The target is a phosphoribosyl transferase domain protein from Pseudomonadota, a member of an enzyme family that handles phosphoribosyl groups; the sequence may be only one domain of the full protein. The binder is a minibinder of 64 residues, built from two strands and a helix.

Target sequence: MKVYADLINQQHYQKVCIFDPHSDVVVALVDNVQVVKNHQFVRDVVNDLRSDFILVSPDAGSNKKIFELSGQLDGLPVIRADKIRDVRNGAIIGTEIYCDDLSGKTAVIVDDICAGGRTFIELAKKLKTKNCKEIILLVSHYEGTADEKKLMESGIDAIYTTDSLPGFVASEFLNVKNIWQFMPAQGEK

Starting binder sequence: QYYNGPQLPAMLFKPGPDGRERAVEFSIPVDVEDNPDLTDEERAQVIREFAEALTQATEEALAQ

Modelled complex:
Amino acid sequence: MKVYADLINQQHYQKVCIFDPHSDVVVALVDNVQVVKNHQFVRDVVNDLRSDFILVSPDAGSNKKIFELSGQLDGLPVIRADKIRDVRNGAIIGTEIYCDDLSGKTAVIVDDICAGGRTFIELAKKLKTKNCKEIILLVSHYEGTADEKKLMESGIDAIYTTDSLPGFVASEFLNVKNIWQFMPAQGEK
Amino acid sequence: QYYNGPQLPAMLFKPGPDGRERAVEFSIPVDVEDNPDLTDEERAQVIREFAEALTQATEEALAQ
């Protein structure tokens, strides 16, 4: 990463906008980085929902970011989930969701990246036990390595992501937005 | 294009010769050093192609 950051820095850009980065390394190494938060991406997706919905924080590490998002979107309701881990090896042995019932609601899981998707499969199965109407997975970046049949079978009805990463194709299940529509325009501050 | 592994999209901004802000859409290769599918020569090629593409994109944006 450092070599690429050095090459960018030699061009002396005044501003470098990066959309919802998964890693802090590029933010630390590239000069004049501005992080573009996922707020407009999430708003774009949820504005078209016709059902009552609730945001789902997939783990404790996501809580602060998703509550900030909720505040920017007029206080949208949020529920929390936690991974339950085996203390001997750190393996995920379960997921806990802190709500009683989600009947009639669309659960919108919000995270920055989907890699293999195991976390979301387990979370979706647990959400189904709360009687939610629909489950949407909303990730800023999608690696294209997840088993989409397993994601569908877990109860996820749709995925929304951006075209930030290569290696996958949009479908009826996988909805892909152009990442550049969420970036600042020329002259915008 | 020259790297099929993970990339990070960025929007890069600087003033052009007329003082107006120019924007460049550019993708930054990530995990190149940790990619087991690349030889050392291929890693060096990715760096060279990135440097050339970045320089060309910057020059084209400033020429607007």

The site on the target has three parts. A helix offers Tyr4, Leu7, Ile8 and Gln11, a mostly greasy face with a polar end. Next to it, the strand from Gln14 to Ile18 has an exposed edge. Beyond that lies a patch around Ile179, Trp180 and Met183, bordered by loops that include Ser164 to Pro166 and Gln186 to Glu188.

The binder's first strand lies along the target's strand, with backbone hydrogen bonds from Met11 to Cys17 and from Phe13 to Gln14 and Lys15. Its second strand reaches Gly187 through Glu21 and Tyr4 through Pro29. Its helix sets Ile47, Phe50, Ala51 and Leu54 against the target's helix.

Every structure here, and every gain, loss or tie, is a computed estimate, not a measurement. Each mutant is compared with the working design, and its changes are kept only if it is predicted to be better.

The first mutant is Glu21Gly, on the binder's second strand, and it looks like a worse binder than the working design by prediction. Glu21's side chain hydrogen-bonds to the backbone of the target's Gly187. Glycine has no side chain to do this and only grazes Gly187 and Lys189, which probably accounts for the loss. Glu21 stays.

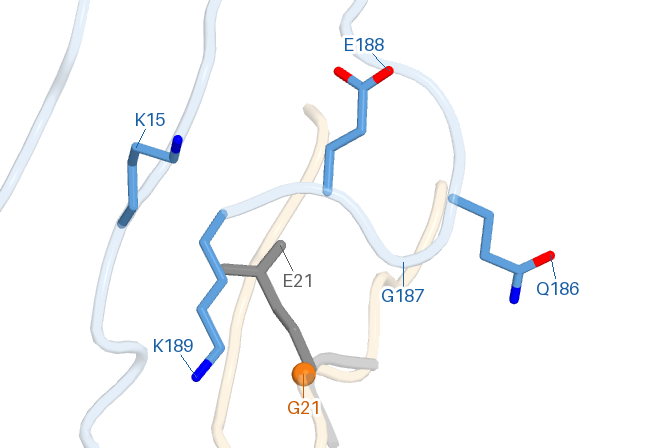
Close-up of Glu21Gly, with the old side chain gray, the new one orange and the target's Lys15, Gln186, Gly187, Glu188 and Lys189 in blue. These views use one predicted model apiece and draw its polar contacts as dashes; the discussion ignores those that don't recur across predictions.

With Leu12Ala + Phe13Lys + Phe50Ile, the overall complex seems much more loosely bound in the model. Ala12 still touches the target's Tyr13 and Val16, but with less surface. Lys13 keeps the strand's backbone hydrogen bonds, yet sets a positive charge near the target's Lys15 where a ring had packed. Ile50 keeps Tyr4 and loses Leu7 and Ile8. Lost greasy surface and like charges plausibly both contribute, but the three changes can't be separated. None is kept.

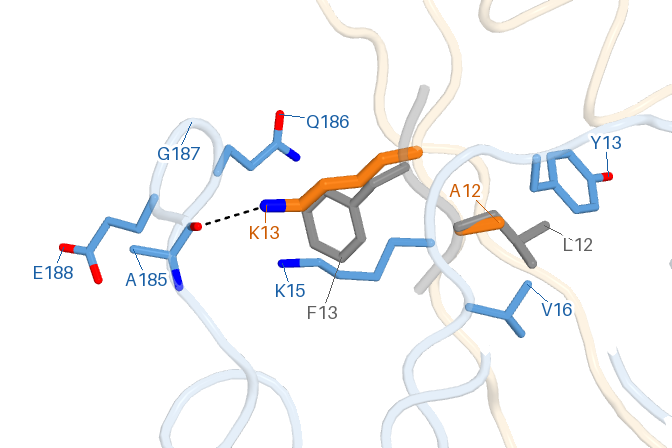
Close-up of Phe13Lys and Leu12Ala, with the target's Tyr13, Lys15, Val16, Ala185, Gln186, Gly187 and Glu188.

Next comes Pro15His, at the end of the binder's first strand, and it leaves predicted affinity for the target about as it was. Proline packs against the target's Gln14; histidine instead makes a hydrogen bond to Gln14 through its own backbone, which proline can't donate. One modest contact seems to replace another. The working design keeps Pro15.

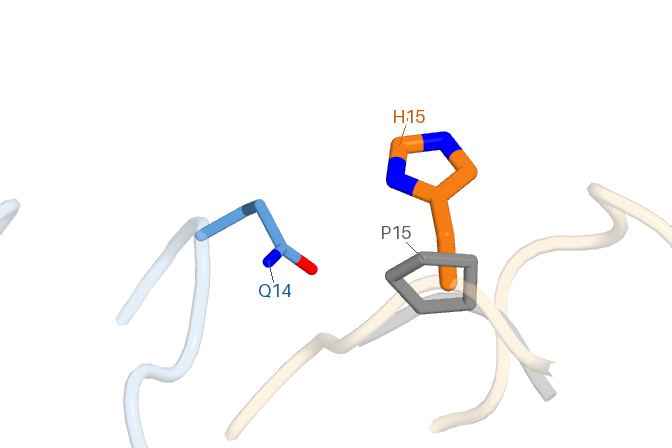
Close-up of Pro15His, with the target's Gln14.

Putting Ala10Gly into the working design loosens its predicted grip on the target by a wide margin. Residue 10 sits mid-strand, and neither alanine nor glycine does more than skim the target. The losses are in the binder's neighboring residues: Pro9 leaves Trp180, Phe13 leaves Pro184 and Val24 leaves Tyr13. Glycine's flexibility may unsettle the strand that holds them. Ala10 remains.

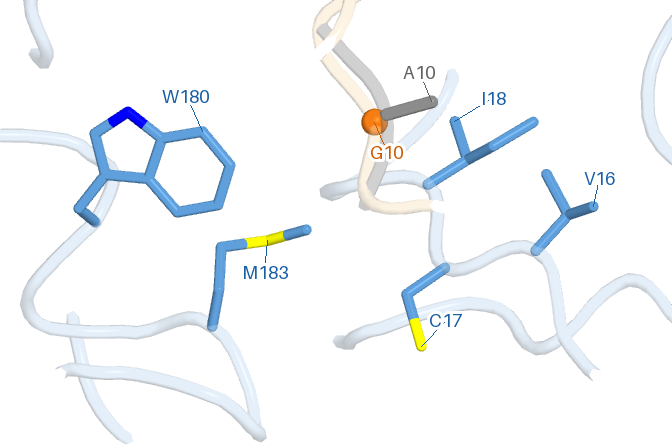
Close-up of Ala10Gly, with the target's Val16, Cys17, Ile18, Trp180 and Met183.

The modeled complex suggests that Ala10Val, at the same position, tightens binding to the target. Where alanine only skimmed the surface, valine packs on the target's Ile18. The likely reason is simple: a larger greasy side chain fills space beside a greasy residue, and valine is at home in a strand. Val10 is carried forward.

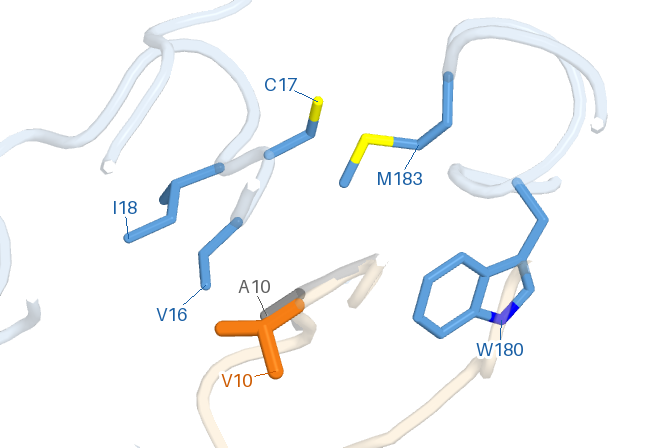
Close-up of Ala10Val, with the target's Val16, Cys17, Ile18, Trp180 and Met183.

The next mutant combines Pro9Lys + Leu54Asp + Thr55Val, and predicted binding worsens severely. In the working design, Pro9 packs on the target's Ser164, Ile179 and Trp180, Leu54 on Leu7, Ile8 and Gln11, and Thr55 sits near Gln11. The mutant can't be placed reliably on the target, so there are no new contacts to read. Charges at two greasy contacts are a plausible cause, though no single change can be blamed. All three are dropped.

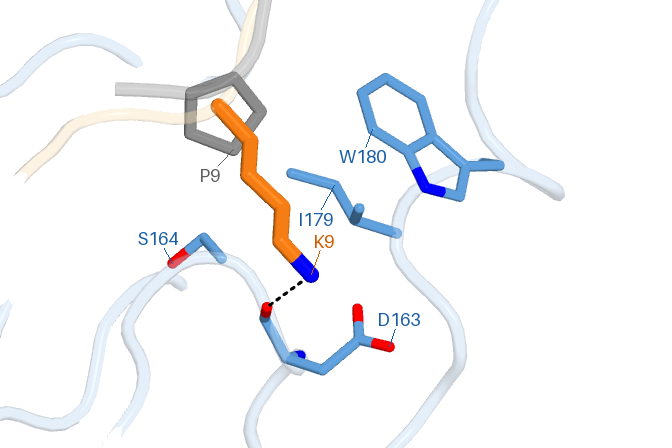
Close-up of Pro9Lys, with the target's Asp163, Ser164, Ile179 and Trp180.

Lys14Ala, on the first strand, looks like a worse binder than the working design in the prediction. Lys14's side chain hydrogen-bonds to the backbone of the target's Gln11 and packs on Tyr13. Alanine keeps only the Tyr13 contact. The binder's Thr58 picks up a hydrogen bond to Gln11, but this apparently doesn't make up for the lost lysine. Lys14 stays.

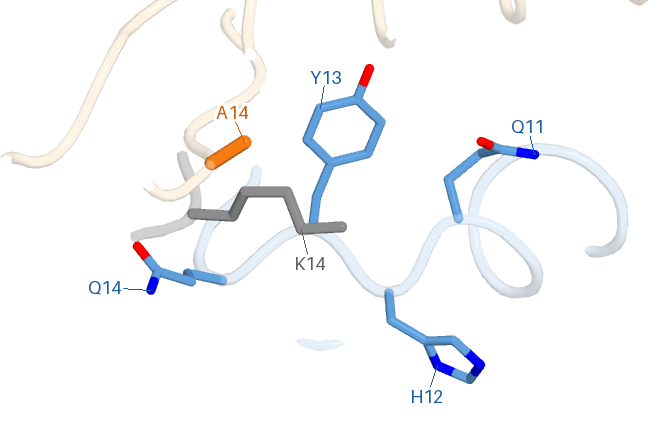
Close-up of Lys14Ala, with the target's Gln11, His12, Tyr13 and Gln14.

With Arg43Glu, on the binder's helix, the overall complex seems about as tightly bound, by computation. Arginine only brushes the target's Tyr4, and glutamate has no lasting contact. So even a reversed charge probably matters little here. The model also loses Glu21's hydrogen bonds to Gln186 and Gly187, which the even result doesn't explain. Arg43 is retained.

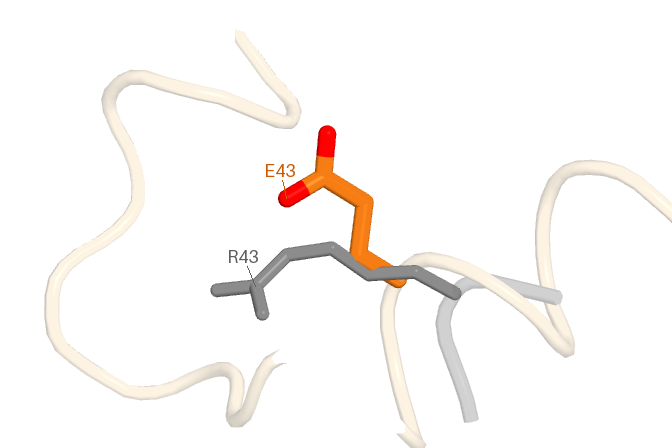
Close-up of Arg43Glu, with no target residue near enough to be drawn.

Val46His, also on the helix, leaves predicted affinity for the target roughly as is. Valine packs on the target's Tyr4, while histidine makes only light contact. Meanwhile the binder's Glu33 gains packing on Met1 and side-chain hydrogen bonds to the backbone of Lys2 and Val3, which may offset the weaker contact. On its own, this change is not kept.

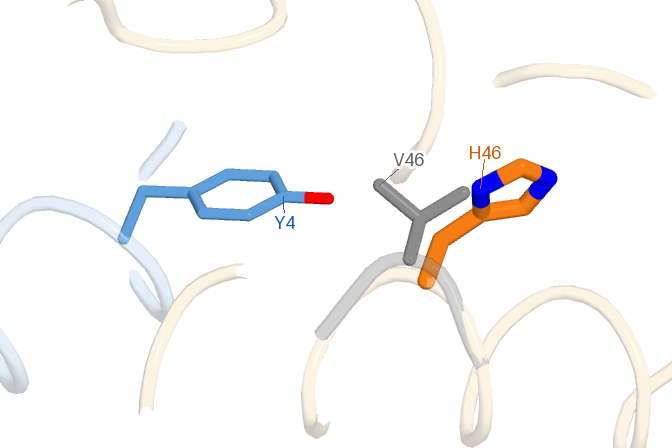
Close-up of Val46His, with the target's Tyr4.

Putting Val30Thr + Val46His + Gln56Ala into the working design improves its predicted grip on the target. The direct contacts don't explain why: Thr30 touches Met1 less than valine did, His46 only grazes Tyr4, and residue 56 has no steady contact before or after. Elsewhere, the binder's Gln7 now packs on Pro166 and Glu33 on Met1. Since Val46His alone was about neutral, the gain likely needs Val30Thr, Gln56Ala or the combination. All three changes join Val10 in the working design.

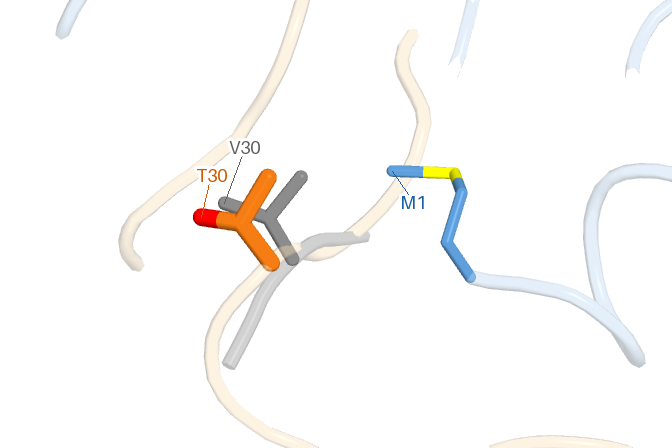
Close-up of Val30Thr, with the target's Met1.

The modeled complex suggests that Met11Leu, in the middle of the first strand, loosens binding to the target. Yet leucine keeps the backbone hydrogen bonds with Cys17, packs on Trp180 and Met183 as methionine did, and adds Pro184. The contacts don't account for the drop; leucine's branched shape may simply fit less well. Met11 stays.

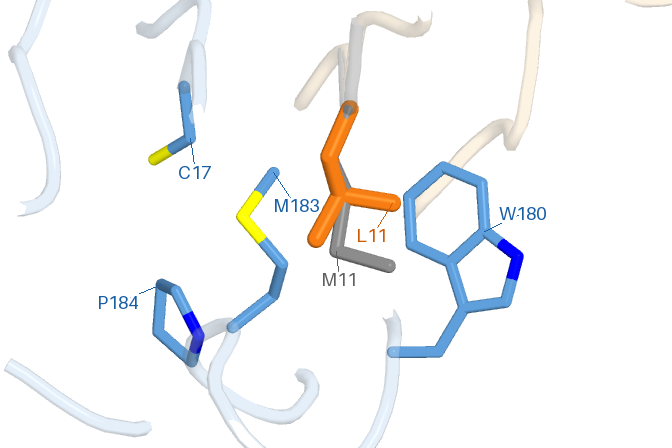
Close-up of Met11Leu, with the target's Cys17, Trp180, Met183 and Pro184.

The next mutant is Glu21Arg + Arg22Ser + His46Phe, and predicted binding worsens greatly. Arg21 finds new partners, including a hydrogen bond to Gln14, but it no longer makes Glu21's side-chain bond to the backbone of Gly187, and its positive charge sits close to the target's Lys15. That repulsion is a reasonable suspect. Ser22 and Phe46 touch the target as lightly as the residues they replace, though their share of the loss isn't isolated. The working design is unchanged.

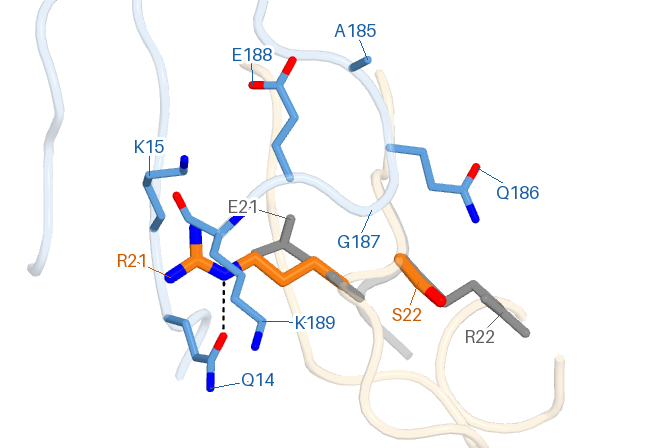
Close-up of Glu21Arg and Arg22Ser, with the target's Gln14, Lys15, Ala185, Gln186, Gly187, Glu188 and Lys189.

Met11Glu looks like neither a better nor a worse binder than the working design, as far as the prediction can tell. Glutamate still packs on the target's Trp180 and Met183, and its side chain gains a hydrogen bond to the backbone of Ala185. That bond may pay for putting a charge where a greasy side chain had been. Met11 is kept.

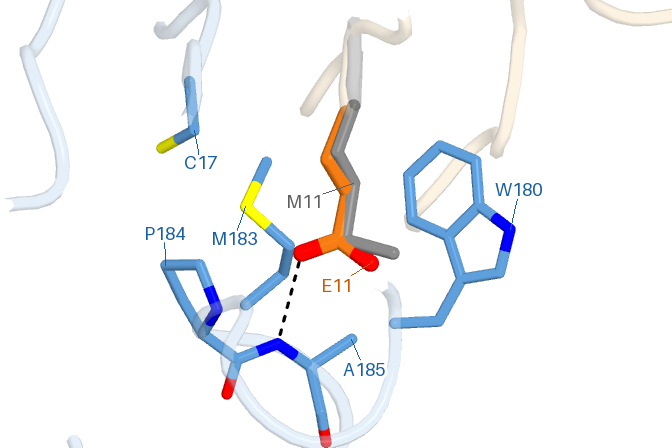
Close-up of Met11Glu, with the target's Cys17, Trp180, Met183, Pro184 and Ala185.

With Pro29Gly, near the end of the second strand, the overall complex seems far more loosely bound in the model. Proline packs on the ring of the target's Tyr4; glycine scarcely reaches it. The missing surface, together with a more flexible backbone, probably explains the loss. Pro29 stays.

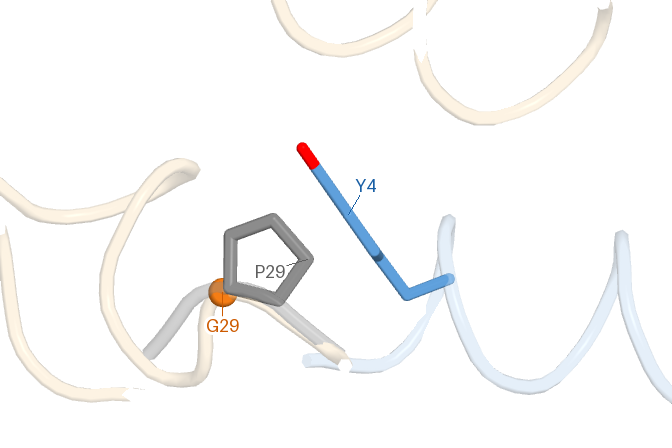
Close-up of Pro29Gly, with the target's Tyr4.

Leu8Ser + Leu12Arg + Leu54Tyr, a triple mutant, weakens predicted affinity for the target drastically. The three leucines pack on Ile18 and Val26, on Tyr13 and Val16, and on Ile8 and Gln11, respectively. The model finds no dependable placement for the mutant, so its contacts can't be compared. Polar or charged groups at two greasy spots may be to blame, but the trio can't be untangled. All three leucines remain.

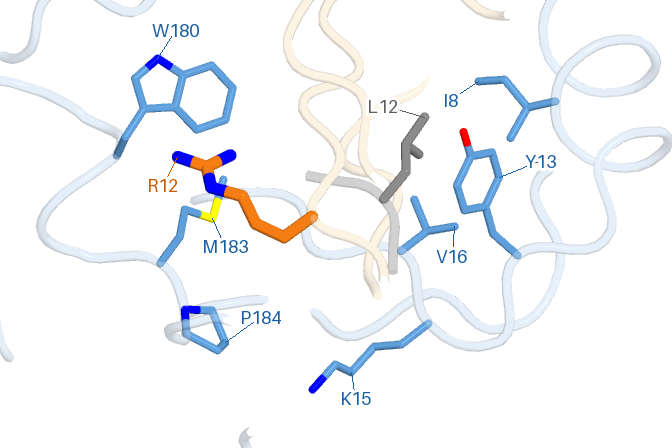
Close-up of Leu12Arg, laid onto the earlier design's pose, with the target's Ile8, Tyr13, Lys15, Val16, Trp180, Met183 and Pro184.

Putting Met11Tyr into the working design improves its predicted grip on the target. Tyrosine keeps the backbone hydrogen bonds with Cys17 and packs on Cys17, Ile179, Trp180 and Met183, a wider set than methionine's. A broad aromatic ring likely suits this greasy patch around a tryptophan. The binder's Pro9 gives up Ile179 and Trp180 and packs on Leu165 instead. Tyr11 is carried forward.

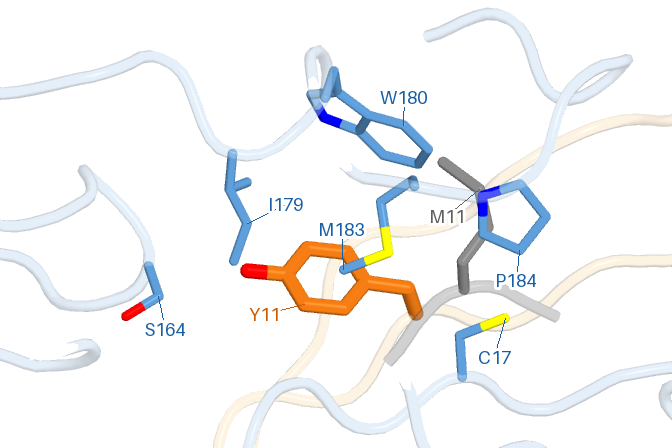
Close-up of Met11Tyr, with the target's Cys17, Ser164, Ile179, Trp180, Met183 and Pro184.

The modeled complex suggests that Tyr3Met + Leu8Tyr + Ile47Leu loosens binding to the target severely. On paper there are gains: Tyr8 touches Ile18, Pro21, Ser23 and Val26 and hydrogen-bonds to the backbone of Ser23, while Leu47 adds Leu7. Against that, the binder's Arg20 loses its salt bridge with Glu188, and Val32 leaves Tyr4. These losses may matter, but the contacts don't settle it. None of the three changes is kept.

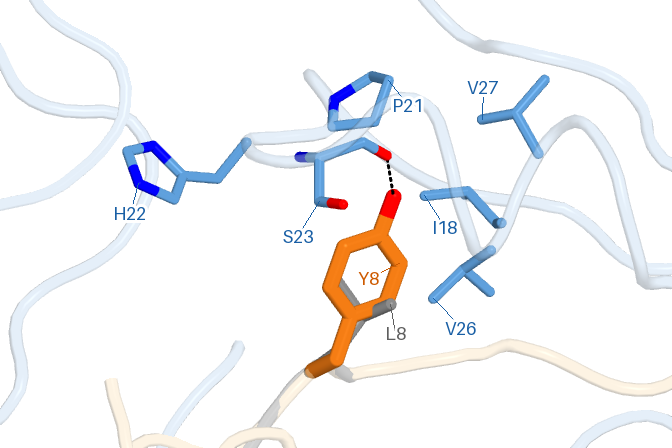
Close-up of Leu8Tyr, with the target's Ile18, Pro21, His22, Ser23, Val26 and Val27.

The best design overall is therefore the starting binder with Ala10Val + Met11Tyr + Val30Thr + Val46His + Gln56Ala, predicted to be far better than the start.

Final binder sequence: QYYNGPQLPVYLFKPGPDGRERAVEFSIPTDVEDNPDLTDEERAQHIREFAEALTAATEEALAQ

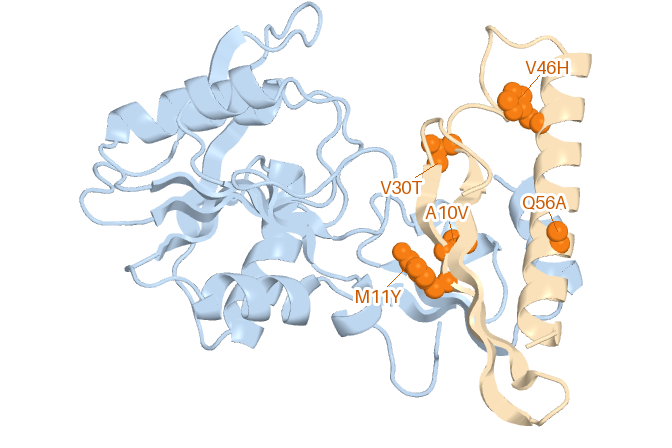
The whole final complex, with the target pale blue, the binder pale orange and the side chains that differ from the start shown as orange spheres.

What does this target want from a binder? The predictions favor a strand laid along Gln14 to Ile18, with side chains matched to what lies beneath each one. At position 10, valine is favored over alanine, and alanine over glycine: a strand-friendly, greasy residue beside Ile18. At position 11, tyrosine does best against Ile179, Trp180 and Met183. Methionine and glutamate come out about level below it, and leucine lower still, so greasiness alone isn't the rule there.

The polar rim needs specific partners. Lys14 is favored for its reach to Gln11's backbone, and Glu21 for its bond to Gly187's backbone; the final model also pairs Glu21 with Lys15. Removing either side chain is predicted to cost binding. Positive charge near Lys15 is best avoided, though both mutants that put it there carried other changes.

Against the target's helix, Pro29 is worth keeping for its contact with Tyr4. Leu8, Leu12, Phe13, Phe50 and Leu54 look like greasy anchors too, but they were changed only in groups, so the evidence for each one is weaker. Positions 15 and 43 appear tolerant, at least of the single changes tried. The benefit of Thr30, His46 and Ala56 is best treated as belonging to the set. Finally, extra contacts in a model don't guarantee a better prediction, as the Leu8Tyr combination shows.